An antibody Fv against the helical face of a TipAS domain

The surface that this antibody Fv covers is largely helical, with acidic side chains and arginines interspersed among small hydrophobic patches. It belongs to a TipAS antibiotic-recognition domain-containing protein from Actinomycetota. All structures and outcomes described here are computed, and none has been measured experimentally.

Target sequence: MKDSEVFEGADDVQQEKWERDLIEKYPESASHVAESKQRMSGWSKEDVVLIQKELAEIDARLVELIDAGVEPEDSRTQDVIADHFRWVSQFWSPNAEAYVALGDMYNESPDFLERFNGIHPKLAPFQRDAMAHYALNALINE

Starting design: VH: QVQLQQSRAELARPGASVKMSCKASGYTFTGSHLQWVKQRPGQALEWIGYILPRSGGSKNNQKFKDKATLTADKSSSTAYMQLSSLTSDDSAVYYCARATVNRAYWGQGTTLTVSS VL: DIVLTQSPAILSVTPGDSVSLSCRASQSVGNNLHWYQQRSHESPRLLITYASRLASGIPSRFSGNGSGTDFTLNINSVETEDFGMYFCQQSYNITYTFGGGTKLEIK

Numbering is sequential along each chain. Binder residues are marked VH or VL, and unmarked residues belong to the target. Each variant is made from, and compared with, the best design so far, called the incumbent.

The first variant carries glutamine in place of VH Ser32, glycine in place of VH Ser58, phenylalanine in place of VL Tyr92 and glutamate in place of VL Tyr96. The originals respectively hydrogen-bond to Asp83, graze Leu50, rest against Arg39 and graze Arg86. Computed binding goes down sharply. No reliable complex is predicted, leaving the cause unassigned.

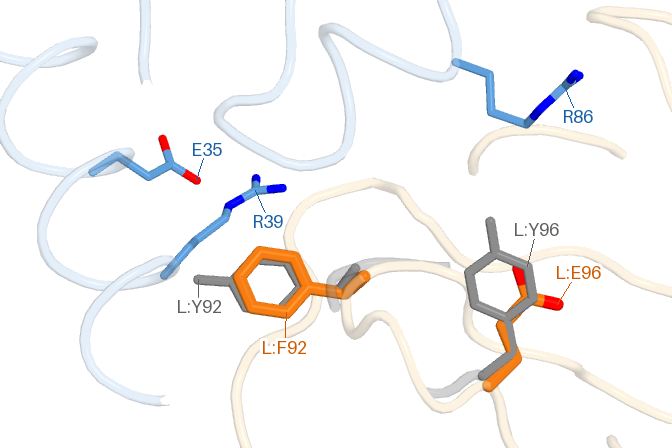
Phenylalanine in place of VL Tyr92 and glutamate in place of VL Tyr96 are overlaid on the earlier pose near Arg39 and Arg86, with old side chains gray, new ones orange and target residues blue. Each close-up shows one of several predicted models, with close polar atoms joined by dashes; a bond that most other predictions lack is treated as absent in the text.

The second variant puts methionine in place of VH Leu52, tyrosine in place of VH Arg54, aspartate in place of VL Ser91 and glycine in place of VL Tyr92. The leucine lies against Leu50, Lys53, Glu54 and Glu57, the arginine touches Glu57 and pairs with Glu64, the serine has no steady partner, and VL Tyr92 meets Arg39. Computed binding goes up, and this becomes the incumbent. VH Tyr54 covers Glu57, Ala60 and Arg61 and hydrogen-bonds to Glu64, while the VL Gly92 backbone bonds to Arg39. A ring lying along the helix plausibly helps, although no mutation is isolated.

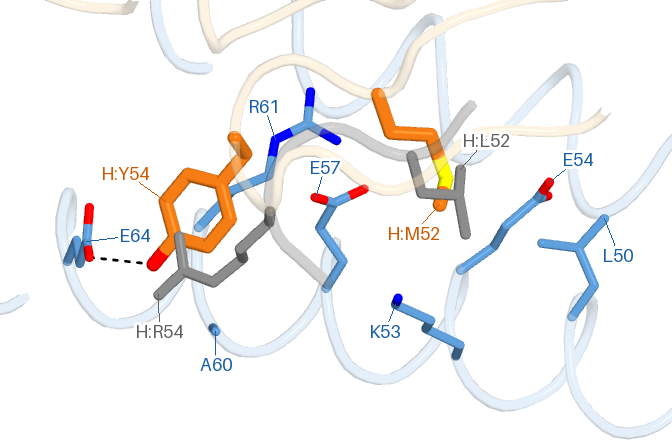
Tyrosine in place of VH Arg54 and methionine in place of VH Leu52 appear with Lys53, Glu54, Glu57 and Glu64.

Next come serine in place of VL Gly30, which skims Glu35, Arg39 and Ser93, and leucine in place of VL Ile94, which contacts Trp43, Asp47 and Ile51. The variant is inferior by the score. Serine hydrogen-bonds to all three neighbours and leucine adds Gln90, but VL Gly92 loses its bond to Arg39. The new bonds may merely replace bonds to water.

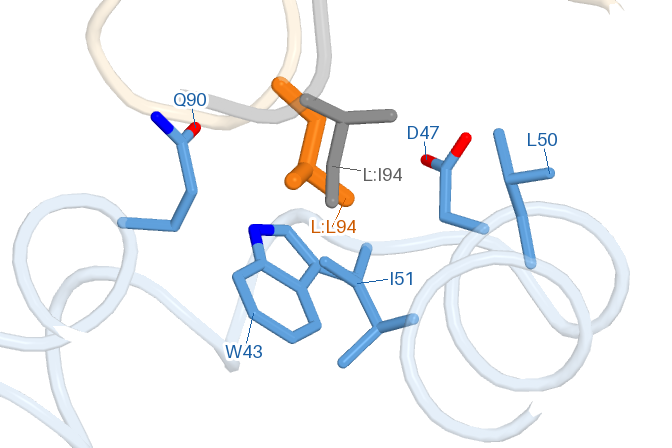
Leucine in place of VL Ile94 is shown with Trp43, Asp47, Ile51 and Gln90.

With proline in place of VH Val101, which touches Ala138 and Leu139, and phenylalanine in place of VL Gly92, bonded to Arg39, computed binding goes down. Proline finds no steady partner, and phenylalanine trades the backbone bond for packing. New contacts from VH Tyr50 and VH Thr100 apparently do not compensate.

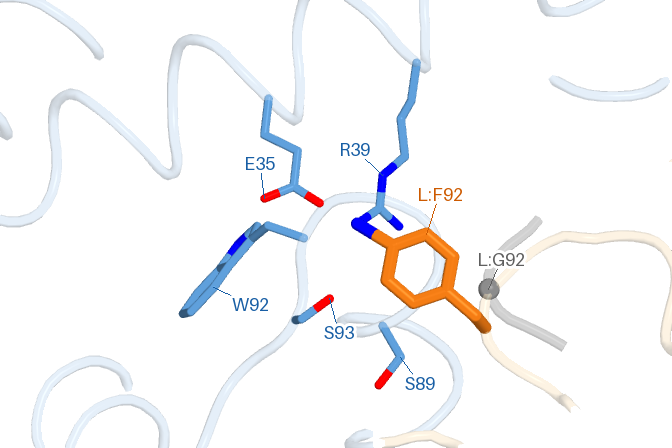
Phenylalanine in place of VL Gly92 is drawn near Arg39, Ser89 and Trp92.

The fifth variant has arginine in place of VH Tyr54, aspartate in place of both VH Asn102 and VL Gly92, and tryptophan in place of VL Tyr96. These positions respectively cover the helix around Arg61, brush Ala138, bond to Arg39 and bond to Arg86. By the score it is far inferior. Its docking is too uncertain for contacts to explain why.

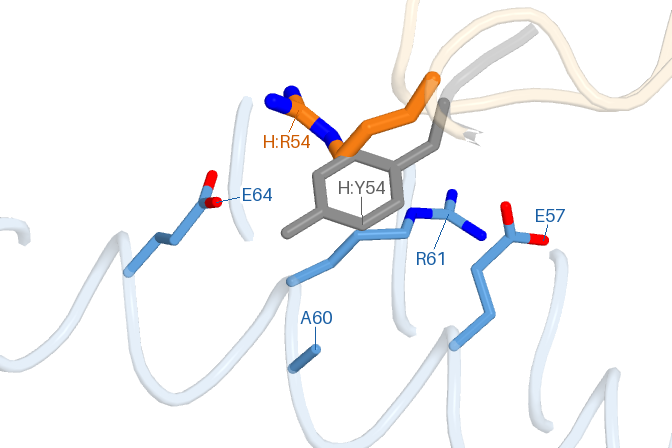
Arginine in place of VH Tyr54 is laid onto the earlier pose beside Glu57, Arg61 and Glu64.

Lysine in place of VL Gly30, lightly touching Arg39 and its neighbours, is then combined with leucine in place of VL Ile94, on the Trp43 patch. Computed binding falls steeply, and no dependable pose emerges. Only VL position 30 differs from the third variant, suggesting that lysine is tolerated less well than serine, perhaps through repulsion by Arg39.

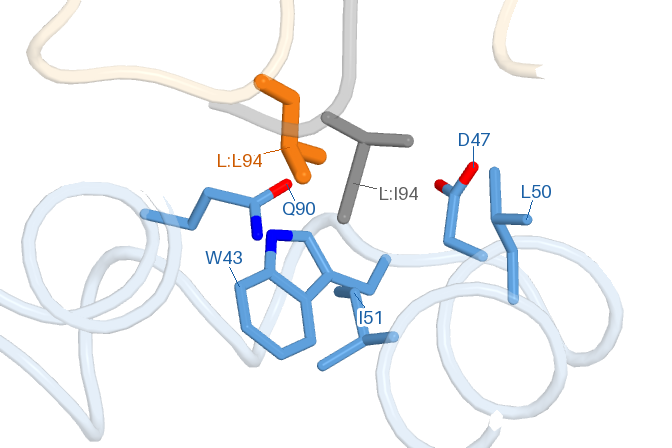
Leucine in place of VL Ile94 appears among Trp43, Asp47 and Ile51.

The seventh variant introduces lysine in place of VL Arg53, which engages Leu139 and forms a salt bridge with Glu142, and glycine in place of VL Asn93, which hydrogen-bonds to Trp43. It is superior by the score, and both mutations are carried forward. Lysine bonds to the Asn137 backbone and rests on Ala138, while glycine just reaches Gln90. Lysine may suit the exposed carbonyls at this helix end, but the contacts do not clearly explain the gain.

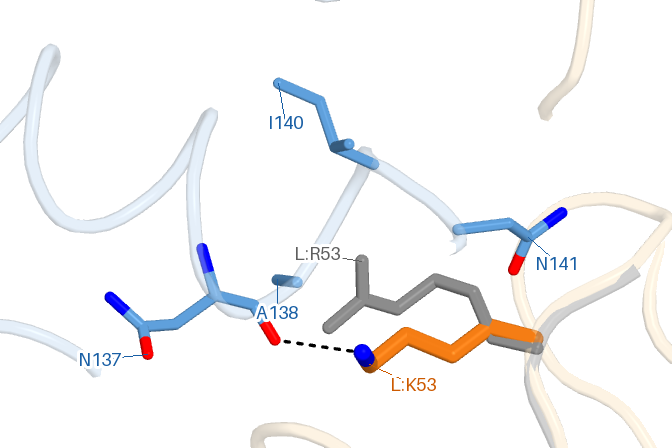
Lysine in place of VL Arg53 is shown near Asn137 and Ala138, with the old binder laid onto the new pose.

Tyrosine in place of VH Gly31, whose backbone bonds to Arg61, comes with valine in place of VL Ile94, which contacts Trp43, Asp47 and Ile51. Computed binding rises, giving a new incumbent. Tyrosine keeps the backbone bond, lies against Arg61, Leu65, Arg76 and Val80, and hydrogen-bonds to Glu64, whereas valine retains only Trp43. Filling space left empty by glycine is the likely benefit, though valine may contribute.

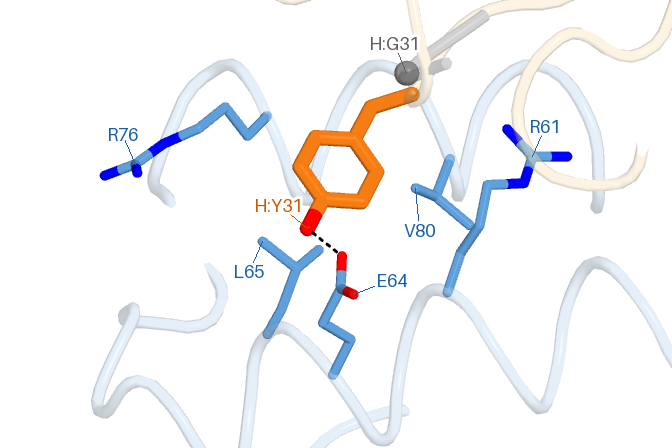
Tyrosine in place of VH Gly31 is drawn with Arg61, Glu64, Leu65, Arg76 and Val80.

The ninth variant has arginine in place of VL Ser52, backbone-bonded to Asn141, and tryptophan in place of VL Tyr96, which leans on Arg86. A large drop in computed binding follows. The Asn141 bond survives, but tryptophan scarcely reaches Arg86, so the larger ring may fit poorly.

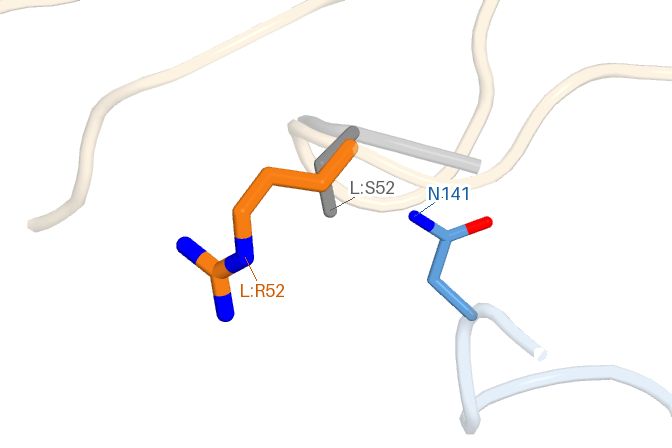
Arginine in place of VL Ser52 appears beside Asn141.

Asparagine in place of VH Tyr31 is next joined by glutamine in place of VH Ala99, proline in place of VH Asn102 and serine in place of VL Asp91. The outgoing residues respectively fill the Leu65 and Val80 patch, graze Arg86, bond to the Asn137 backbone and lie against Arg86. The result is inferior by the score. VH Asn31 bonds to Arg76 and Asp79 but leaves the hydrophobic patch, and proline gives up Asn137. These losses probably outweigh the new polar contacts.

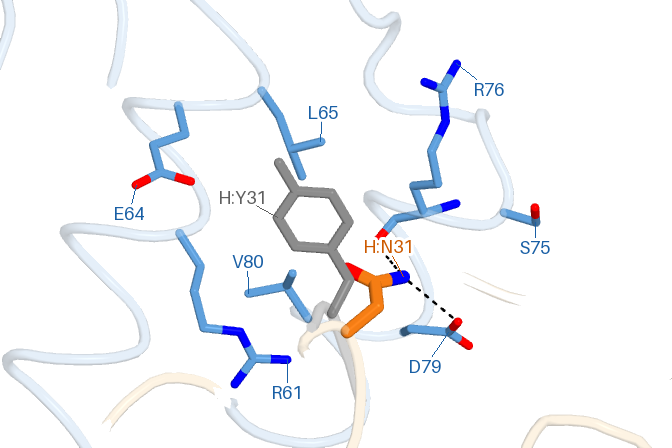
Asparagine in place of VH Tyr31 is shown with Arg61, Arg76 and Asp79.

The eleventh variant sets phenylalanine in place of VH His33, which bonds to Arg61 and contacts Asp83, and asparagine in place of VL Gly93, which brushes Gln90. Computed binding goes down. Asparagine regains its Trp43 bond, but phenylalanine can only lean on Arg61, and VH Thr100 and VH Asn102 lose hydrogen bonds. A polar ring may better suit these charged surroundings.

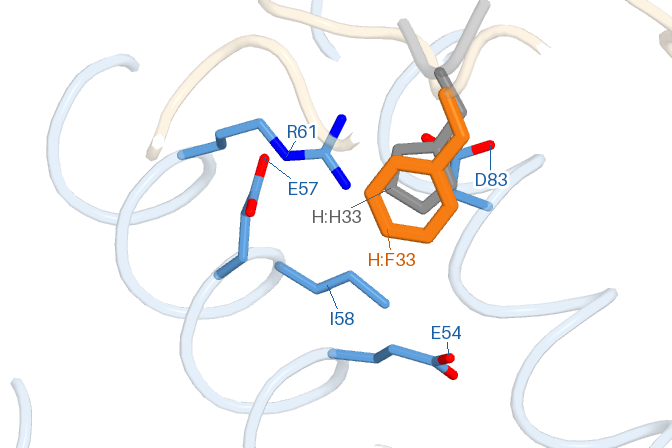
Phenylalanine in place of VH His33 is drawn near Arg61 and Asp83.

Another variant combines histidine in place of VH Tyr31, glycine in place of VH Ser32, arginine in place of VH Ser55 and alanine in place of VL Tyr50. The VH residues respectively cover the Leu65 patch, touch Asp79 and graze Glu57, while VL Tyr50 contacts Phe85 and Leu139 and bonds to Tyr134. It proves far inferior by the score. No trustworthy pose results, so blaming the lost tyrosine packing is conjecture.

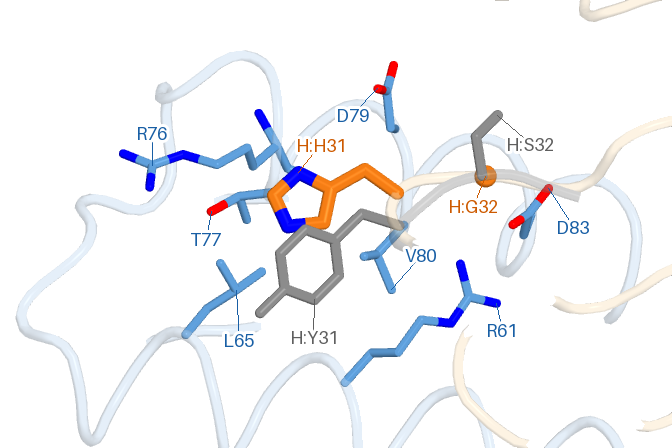
Histidine in place of VH Tyr31 and glycine in place of VH Ser32 are overlaid on the earlier pose near Arg61, Leu65 and Asp79.

The thirteenth variant puts serine in place of both VH Tyr31 and VL Asp91, arginine in place of VH Tyr54 and isoleucine in place of VL Val94. The tyrosines share Arg61 and Glu64, the aspartate touches Arg86, and the valine touches Trp43. Computed binding declines greatly. Arginine restores the Glu64 salt bridge and isoleucine broadens its contacts, but VH Ser31 keeps only the backbone bond, making the missing ring a likely contributor.

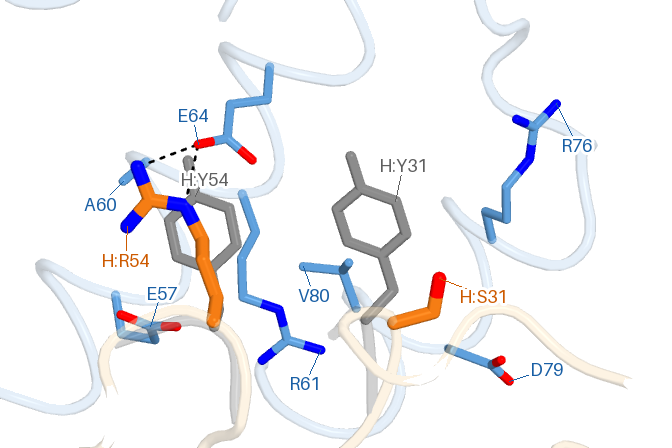
Serine in place of VH Tyr31 and arginine in place of VH Tyr54 appear with Arg61, Glu64 and Val80.

Aspartate in place of VH His33, the partner of Arg61 and Asp83, accompanies leucine in place of VL Lys53, now bonded to the Asn137 and Ile140 backbones. By the score, the pair is markedly inferior. The complex cannot be placed reliably, though aspartate might repel Asp83, and a leucine side chain cannot donate hydrogen bonds.

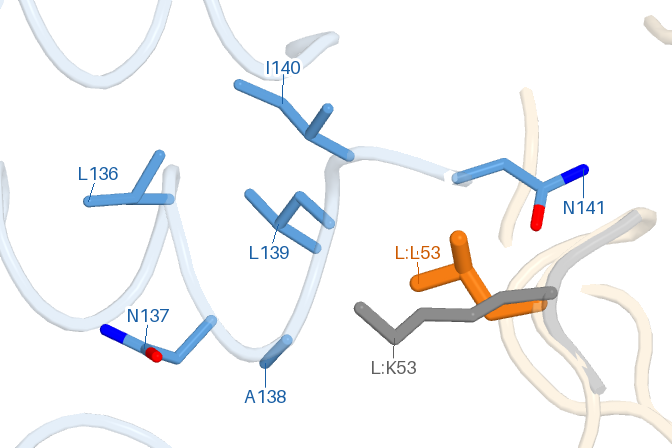
Leucine in place of VL Lys53 is laid onto the earlier pose near Asn137, Ala138 and Ile140.

The fifteenth variant has arginine in place of VH Thr28, which rests on Arg76, and serine in place of VH Lys59, which touches Leu50, pairs with Glu54 and bonds to Gln90. Computed binding goes down by a wide margin. Serine retains only Leu50, arginine leaves Arg76, and VH Tyr31 loses several contacts. The missing salt bridge and repulsion from Arg76 could both matter.

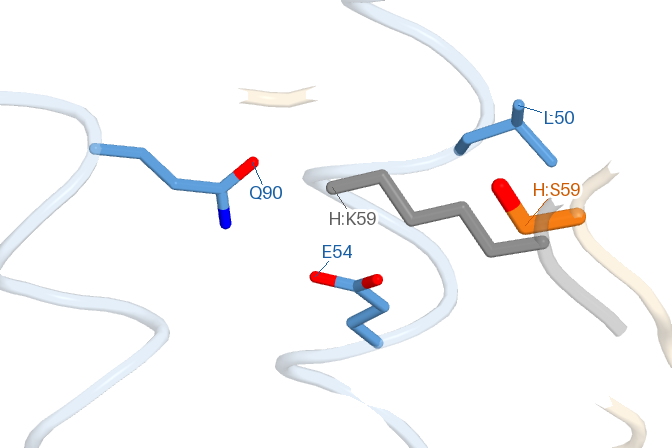
Serine in place of VH Lys59 is shown with Leu50, Glu54 and Gln90.

The best design overall is therefore the eighth variant, which also inherits the mutations of the second and seventh. Its interface is confidently predicted, and its computed binding is far above that of the start.

Final design: VH: QVQLQQSRAELARPGASVKMSCKASGYTFTYSHLQWVKQRPGQALEWIGYIMPYSGGSKNNQKFKDKATLTADKSSSTAYMQLSSLTSDDSAVYYCARATVNRAYWGQGTTLTVSS VL: DIVLTQSPAILSVTPGDSVSLSCRASQSVGNNLHWYQQRSHESPRLLITYASKLASGIPSRFSGNGSGTDFTLNINSVETEDFGMYFCQQDGGVTYTFGGGTKLEIK

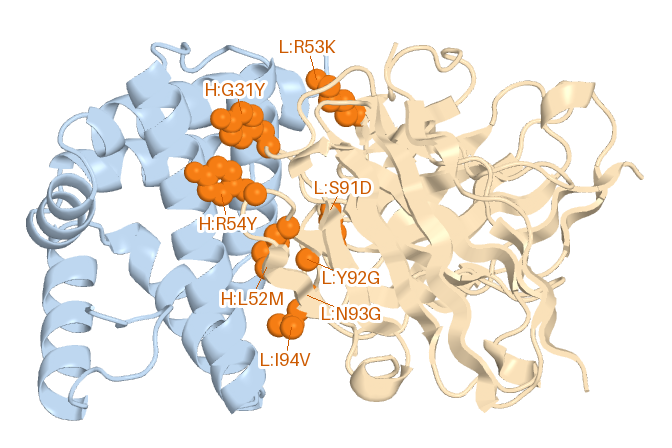
The whole final complex shows the target in pale blue and the binder in pale orange, with side chains that differ from the start as orange spheres.

Because mutations always come in groups, preferences at single positions remain inferences. The predictions favor tyrosines at VH 31 and VH 54, covering the surface around Arg61, Leu65 and Val80. They favor polar partners for the target's charges, with VH His33 at Arg61 and Asp83, VH Lys59 at Glu54 and the unmutated VH Arg98 at Asp79. Near the target's C-terminus, VH Val101 and VL Tyr50 supply hydrophobic packing, while VH Asn102 and VL Lys53 bond to backbone. Beside Arg39 and Trp43, the favored residues are small, namely VL Gly92, VL Gly93 and VL Val94, with VL Asp91 and VL Tyr96 against Arg86. The predictions disfavor replacing the contacting tyrosines of this design, even with tryptophan at VL 96, adding positive charge beside Arg39 or Arg76, and giving up packing for extra hydrogen bonds.